The starting design is a nanobody that sits against helices of a HEAT repeat domain-containing protein from a marine sediment metagenome. All structures and effects described here were computed, and none was measured in an experiment.

Target sequence: MAENKDVEGLIGVLIHNKNKHIVKRAIFALGEIKDKKAVEPLIEVGLKSGLITIRSAAIRALGDIGSNEAVKPLTMLMNDEKEKLNVREEISEVLGKIASEEVVTSLIAALG

Starting nanobody: EVQLVESGGGLVQAGGSLRLSCVASGITIGNSAMAWYRQPPGNERDWVATIVGTFRRYADSVKGRFTVSRDNAKNTLYLQMNSLEPEDTATYYCWDRKGNIWGQGTLVTVSS

Co-folded model of the target and the binder:
């Protein structure tokens, strides 16, 4: 598993780095690590970015992490008529992925 | 008009404590990404601490001694500075990432 410094450093890149390519790589890495510490930064910085490529990367990373904390912000963005159609469609796919993980988690709890 | 106004700086002996405040007006700070920076005399501005939602991150030089927090009811960001050292002497600035807005700074002088 990645150390806390790796995750926190990547979140720092997301927040403070001005190079969009480096930021996108950090977002991708955060999605791979799946540490929930990244969820609020991805919502507040990634989803709210003025750059469609950063928003799309953040949507994918939030789907990979699978935290319920992302459901409301993603739903709000999916319903935002100003958001690009392909981004809204991507959000729909991600919300389905998160919902499926909720079902699995509920089944595990019920069987336990 | 959107403004960030820092206060709480002053002269303090090494080992002492100060709490800085950054009052925001014209925007609601909510869960947004905000940070503290500092500029030592004759030097460049250095990052100190970041907050996004409940996520907090600190520069290695201040970790364990400084705490960033906010009070959304007062629309205020705080920096609690403990165990102050002469190298903490700087003008401290509050930064709002989304608007790229800076305060005018508050001077902290730590004497040995």
């Amino acid at each position: 598993m990645a150390e806390n410094k790796d995750v926190e450093g990547l979140i720092g890149v997301l927040i403070h780095n001005k190079n969009k390519h480096i930021v996108k790589r950090a977002i991708f890495a955060l999605g791979e690590i799946k540490d929930k510490k990244a969820v609020e930064p991805l919502i507040e910085v990634g989803l709210k970015s003025g750059l469609i490529t950063i928003r799309s990367a953040a949507i994918r990373a939030l789907g990979d992490i699978g935290s319920n904390e992302a459901v409301k912000p993603l739903t709000m963005l999916m319903n935002d008529e100003k958001e690009k159609l392909n981004v809204r469609e991507e959000i729909s796919e991600v919300l389905g992925k998160i919902a499926s993980e909720e079902v699995v988690t509920s089944l595990i709890a019920a069987l336990g | 008009e959107v403004q960030l106004v820092e206060s709480g700086g002053g002269l303090v002996q090494a080992g002492g404590s100060l709490r800085l405040s950054c009052v925001a007006s014209g925007i609601t700070i909510g869960n947004s990404a905000m940070a503290w920076y500092r500029q030592p005399p004759g030097n460049e501005r250095d990052w100190v601490a970041t907050i996004v939602g409940t996520f907090r991150r600190y520069a290695d030089s201040v970790k364990g001694r400084f705490t960033v927090s906010r009070d959304n009811a007062k629309n205020t960001l705080y920096l609690q500075m403990n165990s102050l050292e002469p190298e903490d002497t700087a003008t401290y600035y509050c930064w709002d990432r989304k608007g790229n807005i800076w305060g005018q700074g508050t001077l902290v002088t730590v004497s040995s």

Residues are numbered sequentially along each chain, not by an antibody scheme. The nanobody's CDR2 lies across the target's Glu8, Ile11, Ile15, His16, Glu40, Pro41 and Glu44. CDR1 also reaches Glu44, CDR3 meets Ile15, His16 and Val45, and the nanobody's framework Tyr37 hydrogen-bonds to His16. Each candidate mutates the incumbent, the best nanobody so far, and is compared with it.

## Candidate 1: position 97

Problem: Arg97 in CDR3 hydrogen-bonds to the backbone of target Ile15 and rests against Ile15 and Val45. What does p.Arg97Ala do?

Solution: It is predicted to destabilize the complex greatly. Alanine only grazes Ile15, and although the binder's Ala33 and Trp95 now lean on that residue, they apparently cannot replace arginine's reach and hydrogen bond.

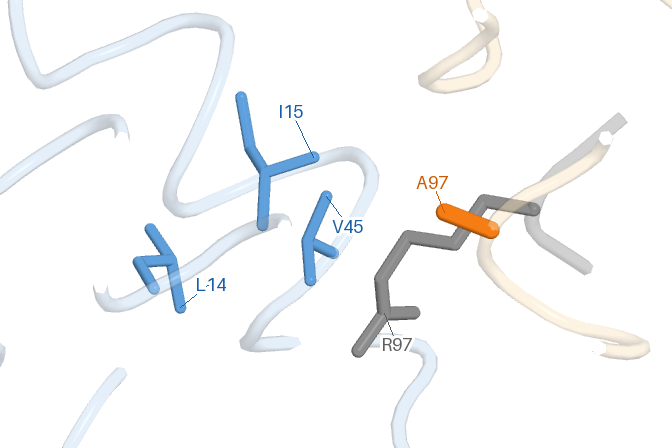
Close-up of p.Arg97Ala, with the old side chain gray, the new one orange, and target Leu14, Ile15 and Val45 blue. Each close-up shows one of several predicted models, with close polar atoms joined by dashes; a bond that most other predictions lack is treated as absent in the text.

## Candidate 2: position 31

Problem: Asn31 in CDR1 lies against target Glu44. How does p.Asn31Arg fare?

Solution: The mutation is predicted to be tolerated, without real gain, so the incumbent stays. Arginine forms salt bridges with target Glu40 and Glu44, while binder Val52 loses target Pro41. That loss, or the cost of stripping water from charges, may offset the pairing.

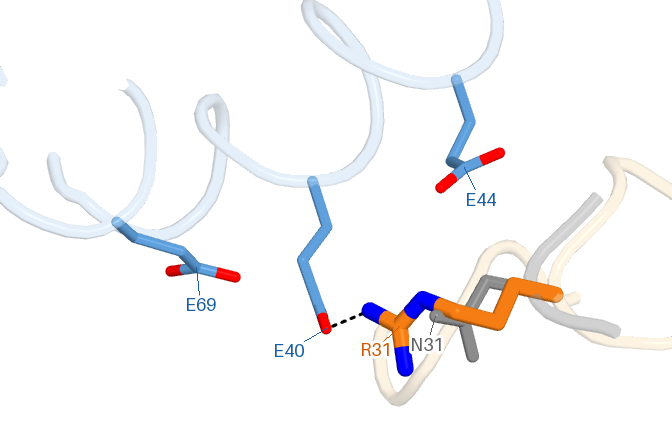
Position 31 in p.Asn31Arg, beside target Glu40, Glu44 and Glu69.

## Candidate 3: position 53

Problem: Gly53 in CDR2 makes only glancing contact with target Glu40. What follows from p.Gly53Lys?

Solution: This candidate is more likely to bind, by the model, and becomes the incumbent. Lysine lies along Glu40 and forms a salt bridge with target Glu69. A long, positive side chain seems to suit this acidic patch, even though binder Val52 loses target Pro41 and binder Phe55 loses target Glu8.

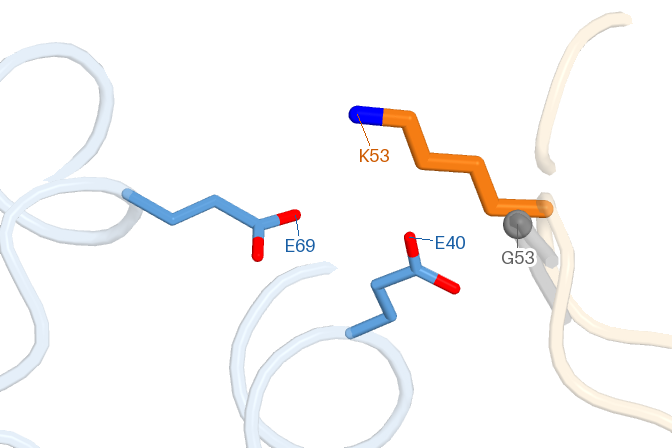
The p.Gly53Lys mutation with target Glu40 and Glu69.

## Candidate 4: position 35

Problem: Ala35 in CDR1 just brushes target His16. What is the effect of p.Ala35Met?

Solution: The prediction is that it is severely damaging, and the model cannot place the nanobody reliably. There are no contacts to interpret, but methionine may be too bulky for the space beside His16.

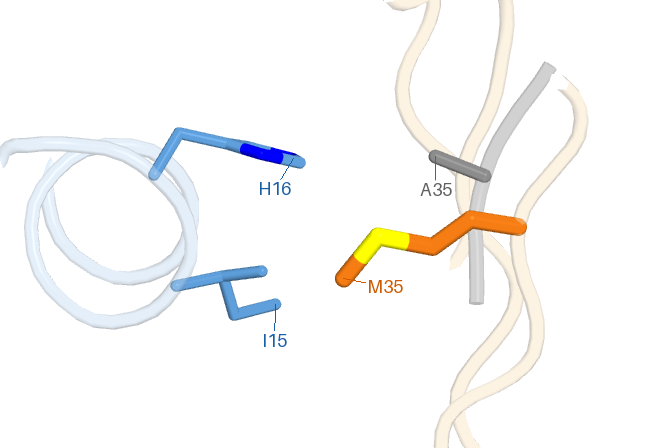
A view of p.Ala35Met near target Ile15 and His16.

## Candidate 5: positions 55 and 57

Problem: In CDR2, Phe55 touches target Ile11, Lys37 and Pro41, and its backbone hydrogen-bonds to Glu40. Arg57 lies against target Glu8 and hydrogen-bonds to its backbone. What do p.Phe55Tyr and p.Arg57Asn do together?

Solution: The pair is predicted to stabilize the complex, and both enter the incumbent. Tyr55 gives up Lys37, keeps the other contacts, and touches and hydrogen-bonds to Glu8. Asn57 meets Glu8 without a hydrogen bond, and binder Trp95 gains target Ile15. Tyrosine plausibly suits a greasy patch with a polar rim, but neither mutation can be credited alone.

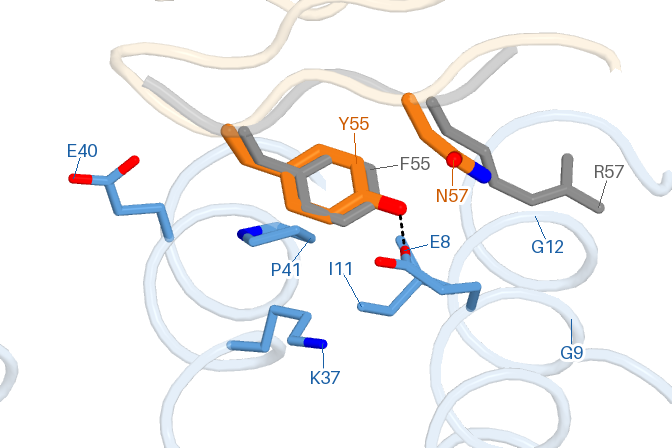
Both p.Phe55Tyr and p.Arg57Asn, among target residues including Glu8, Ile11, Lys37, Glu40 and Pro41.

## Candidate 6: position 50

Problem: Thr50 in CDR2 contacts target Ile15 and hydrogen-bonds to His16. Where does p.Thr50Ser lead?

Solution: The change is predicted to be harmless but no improvement, and is not kept. Serine retains the bond to His16 and loses Ile15, suggesting that threonine's methyl group contributes little.

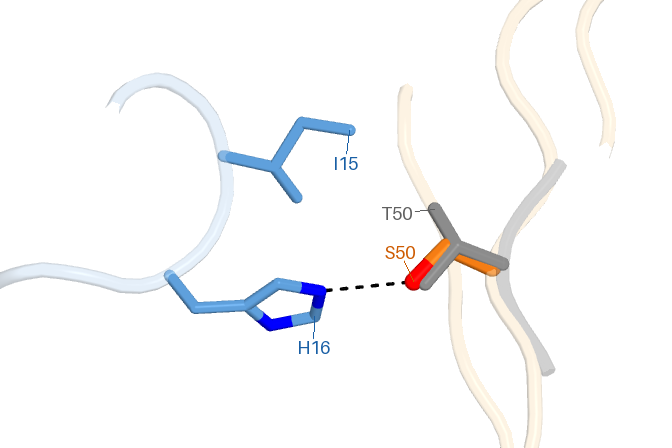
Target Ile15 and His16 around p.Thr50Ser.

## Candidate 7: positions 55 and 95

Problem: Binder Tyr55 covers target Glu8, Ile11 and Pro41 and hydrogen-bonds to Glu8 and Glu40. Trp95 in CDR3 presses against target Ile15 and His16. What comes of p.Tyr55Met with p.Trp95Ser?

Solution: By the model, this candidate is far less likely to bind, and no dependable arrangement emerges. Removing both aromatic rings probably takes away much of the fitted surface, though their shares cannot be separated here.

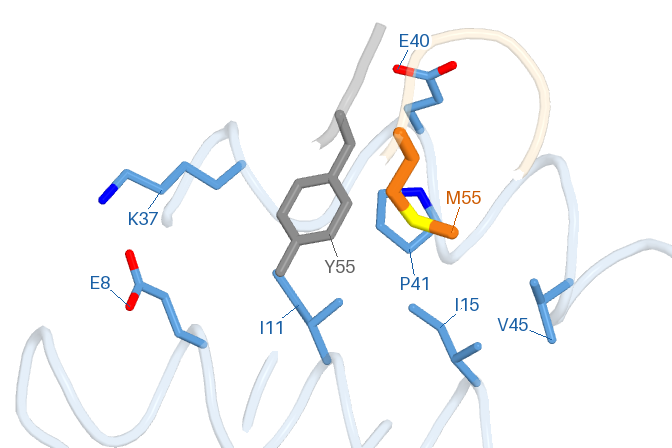
The p.Tyr55Met mutation with nearby target residues, including Glu8, Ile11, Glu40 and Pro41.

## Candidate 8: positions 54 and 97

Problem: Thr54 in CDR2 rests on target Glu40, hydrogen-bonding through both side chain and backbone. Binder Arg97 contacts target Ile15 and Val45. How do p.Thr54Ile and p.Arg97Gln fare together?

Solution: They are predicted to be very harmful, leaving the nanobody's placement uncertain. Isoleucine has no hydroxyl to offer Glu40, and glutamine is shorter than arginine. Either change, or both, could be responsible.

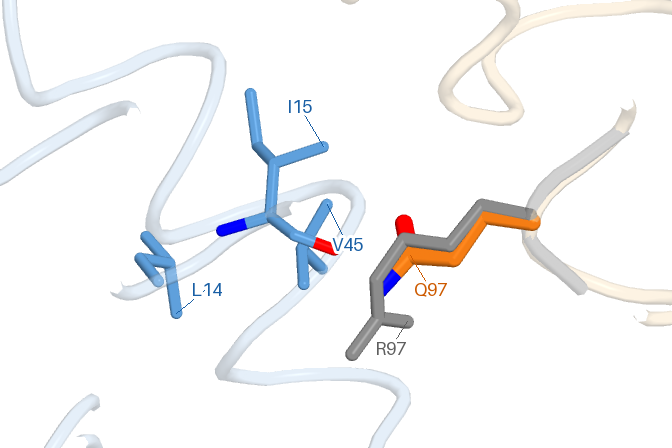
The p.Arg97Gln variant overlaid on the incumbent's pose, with target Leu14, Ile15 and Val45.

## Candidate 9: position 57

Problem: Binder Asn57 sits against target Glu8. What does p.Asn57Gln change?

Solution: The candidate is about as likely to bind, by the model, and Asn57 stays. Glutamine adds a hydrogen bond to the Glu8 backbone, but binder Tyr55 loses its hold on Glu8, hydrogen bond included, and binder Trp95 loses target Ile15. The gain and losses appear to balance.

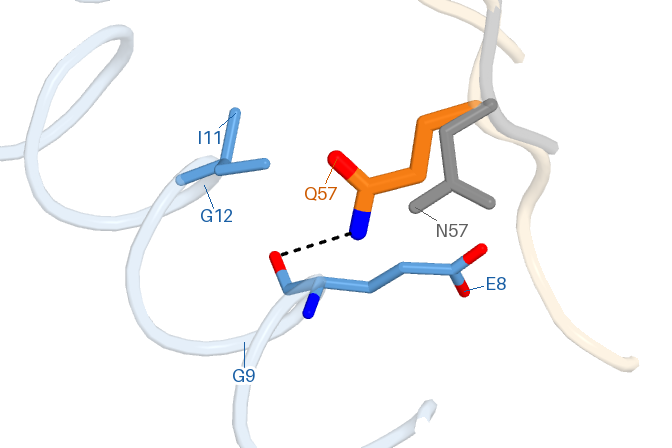
A view of p.Asn57Gln beside target Glu8, Gly9, Ile11 and Gly12.

## Candidate 10: position 57

Problem: Starting again from binder Asn57 against target Glu8, what does p.Asn57Tyr do?

Solution: A large destabilization of the complex is predicted. Tyrosine leaves Glu8 for target Ile11, Gly12 and Ile15, and hydrogen-bonds to His16. Meanwhile, binder Thr54 and Tyr55 no longer fit snugly against Glu40 and Glu8, respectively. The ring may disturb how CDR2 sits, though the contacts do not readily explain so large an effect.

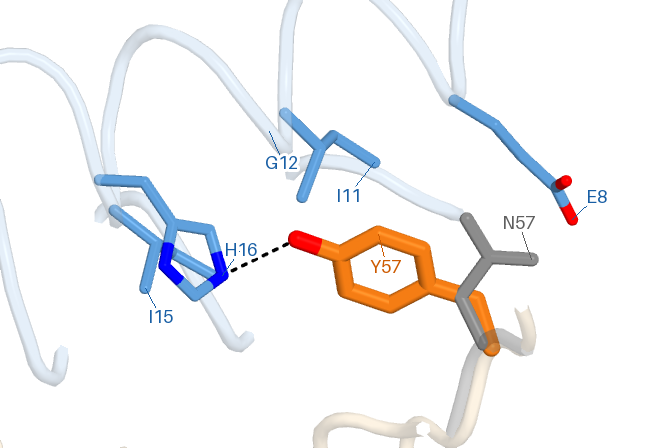
The p.Asn57Tyr mutation with target Glu8, Ile11, Gly12, Ile15 and His16.

## Candidate 11: position 55

Problem: Binder Tyr55 spans target Ile11 and Pro41 and hydrogen-bonds to Glu8 and Glu40. What happens with p.Tyr55Lys?

Solution: It is predicted to be highly damaging, and the model settles on no trustworthy placement. Despite the nearby glutamates, a flexible, charged chain is probably a poor substitute for a flat ring over Ile11 and Pro41.

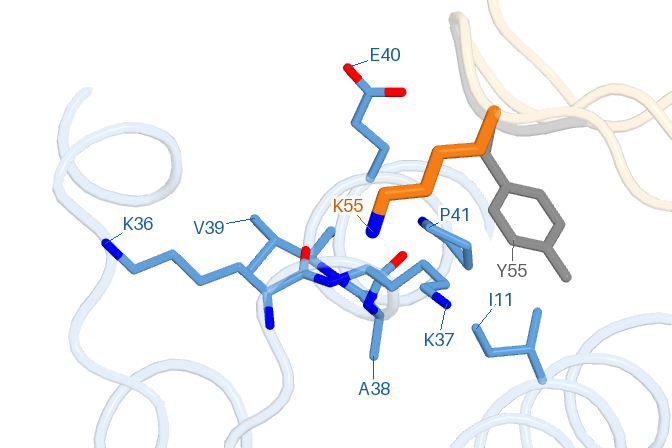
The p.Tyr55Lys variant overlaid on the incumbent's pose, near target Ile11, Lys37, Glu40 and Pro41.

## Candidate 12: positions 31 and 52

Problem: Binder Asn31 touches target Glu44, and Val52 in CDR2 nestles against target Ile15 and Glu44. What do p.Asn31Asp and p.Val52Tyr do together?

Solution: The model makes binding much less likely and cannot dock the candidate with confidence. Aspartate may repel Glu44, and tyrosine may crowd the space valine fills, but neither is tested alone.

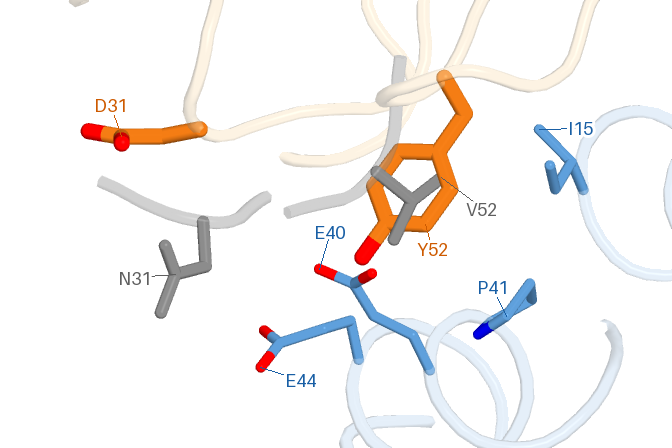
Both p.Val52Tyr and p.Asn31Asp, with target Ile15, Glu40, Pro41 and Glu44.

## Candidate 13: position 55

Problem: Binder Tyr55 lies over target Ile11 and Pro41, with hydrogen bonds to Glu8 and Glu40. How does p.Tyr55Leu compare?

Solution: The mutation is predicted to be very harmful. Leucine keeps Ile11, Pro41 and the backbone bond to Glu40, but loses Glu8. Elsewhere, binder Thr50 settles against target His16, and binder Lys63 forms a salt bridge with Glu8. Since candidate 9 gives up Tyr55's Glu8 contacts at no net cost, the missing aromatic ring is the likelier cause.

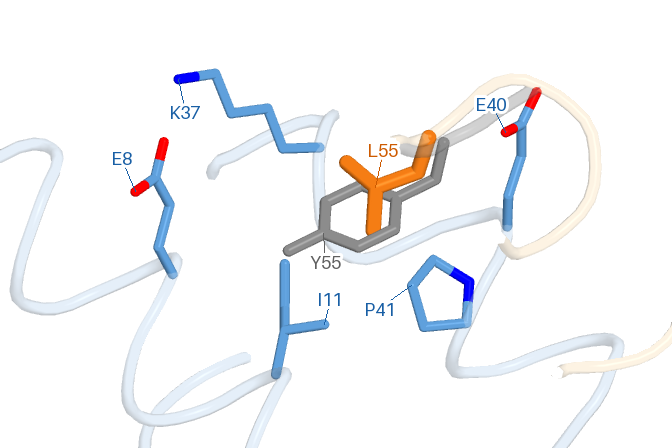
Target Glu8, Ile11, Lys37, Glu40 and Pro41 around p.Tyr55Leu.

## Candidate 14: position 54

Problem: Binder Thr54 holds target Glu40 through close contact and through side-chain and backbone hydrogen bonds. What is the effect of p.Thr54Lys?

Solution: It is predicted to destabilize the complex. Only the backbone bond survives, and neighbouring Lys53 loses its salt bridge to target Glu69. A short, well-placed hydroxyl seems to serve Glu40 better than an opposite charge does.

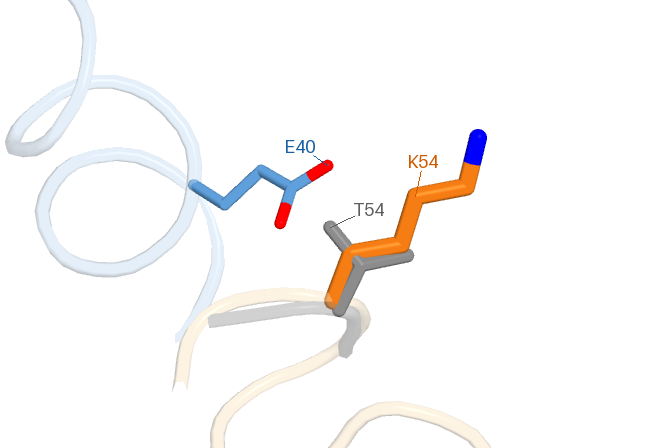
The p.Thr54Lys mutation next to target Glu40.

## Candidate 15: position 53

Problem: Binder Lys53 runs along target Glu40 and pairs with Glu69. With Tyr55 and Asn57 now present, what does p.Lys53Gly do?

Solution: The reversal is predicted to be harmful. Glycine scarcely reaches Glu40 and the salt bridge disappears, although binder Val52 regains target Pro41. This agrees with candidate 3, suggesting that lysine contributes in both backgrounds.

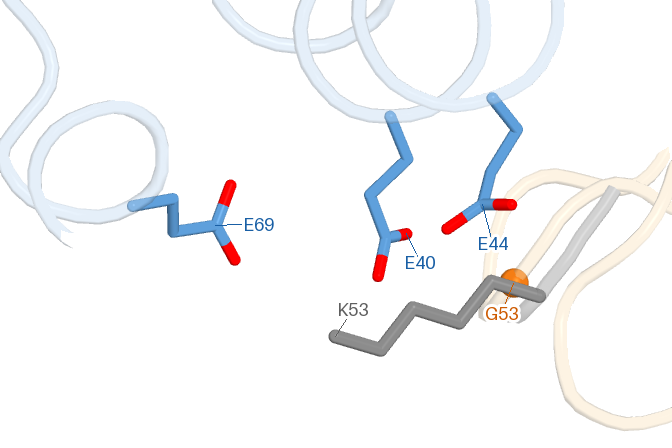
A view of p.Lys53Gly with target Glu40, Glu44 and Glu69.

## Candidate 16: position 95

Problem: Binder Trp95 presses against target Ile15 and His16. What follows from p.Trp95Gln?

Solution: This candidate is far less likely to bind, by the model. Glutamine finds no lasting contact with the target. The binder's Tyr37 also loosens against His16, Lys53 loses its bridge to Glu69, and Arg97 loses Val45. Such scattered losses suggest that the large ring helps seat the whole nanobody.

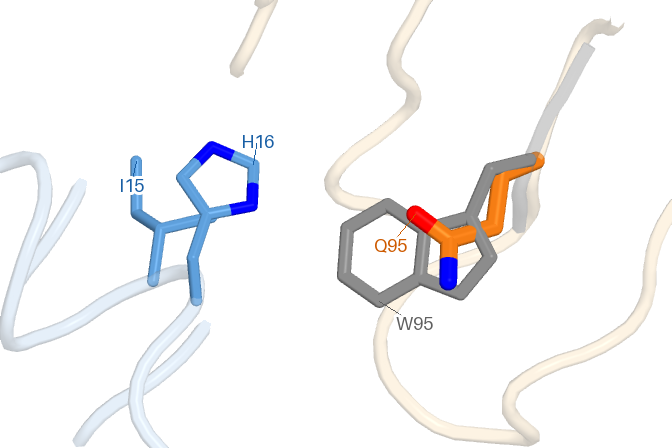
The p.Trp95Gln mutation beside target Ile15 and His16.

## The resulting design

The best design overall is candidate 5, which carries p.Gly53Lys, p.Phe55Tyr and p.Arg57Asn. It is more likely to bind than the starting nanobody, by the model, and its interface is predicted with confidence.

Final nanobody: EVQLVESGGGLVQAGGSLRLSCVASGITIGNSAMAWYRQPPGNERDWVATIVKTYRNYADSVKGRFTVSRDNAKNTLYLQMNSLEPEDTATYYCWDRKGNIWGQGTLVTVSS

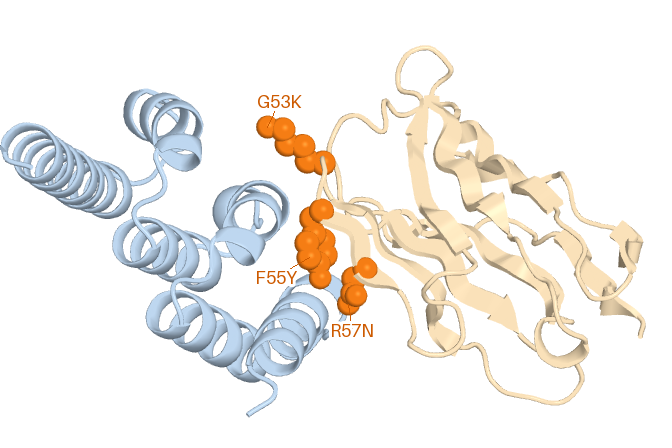
The whole final complex, with the target pale blue, the binder pale orange, and side chains that differ from the start as orange spheres.

The predictions favor a binder that covers the target's Ile15 and His16 with a large ring at position 95 and reaches Ile15 and Val45 with arginine at 97. Binder Tyr37 and a small hydroxyl side chain at 50 supply hydrogen bonds to His16. Over target Ile11 and Pro41, the predictions favor an aromatic residue at 55. At the acidic patch, they favor threonine at 54 for Glu40 and lysine at 53 to reach Glu69. Either asparagine or glutamine suits position 57, beside target Glu8.

They disfavor bulk at 35, tyrosine at 57, leucine or lysine at 55, and shrinking the side chains at 95 or 97. Aspartate at 31 combined with tyrosine at 52 is also best avoided. Positive charge is predicted to help only where it fits: it is advantageous at 53, neutral at 31, and damaging at 54 and 55.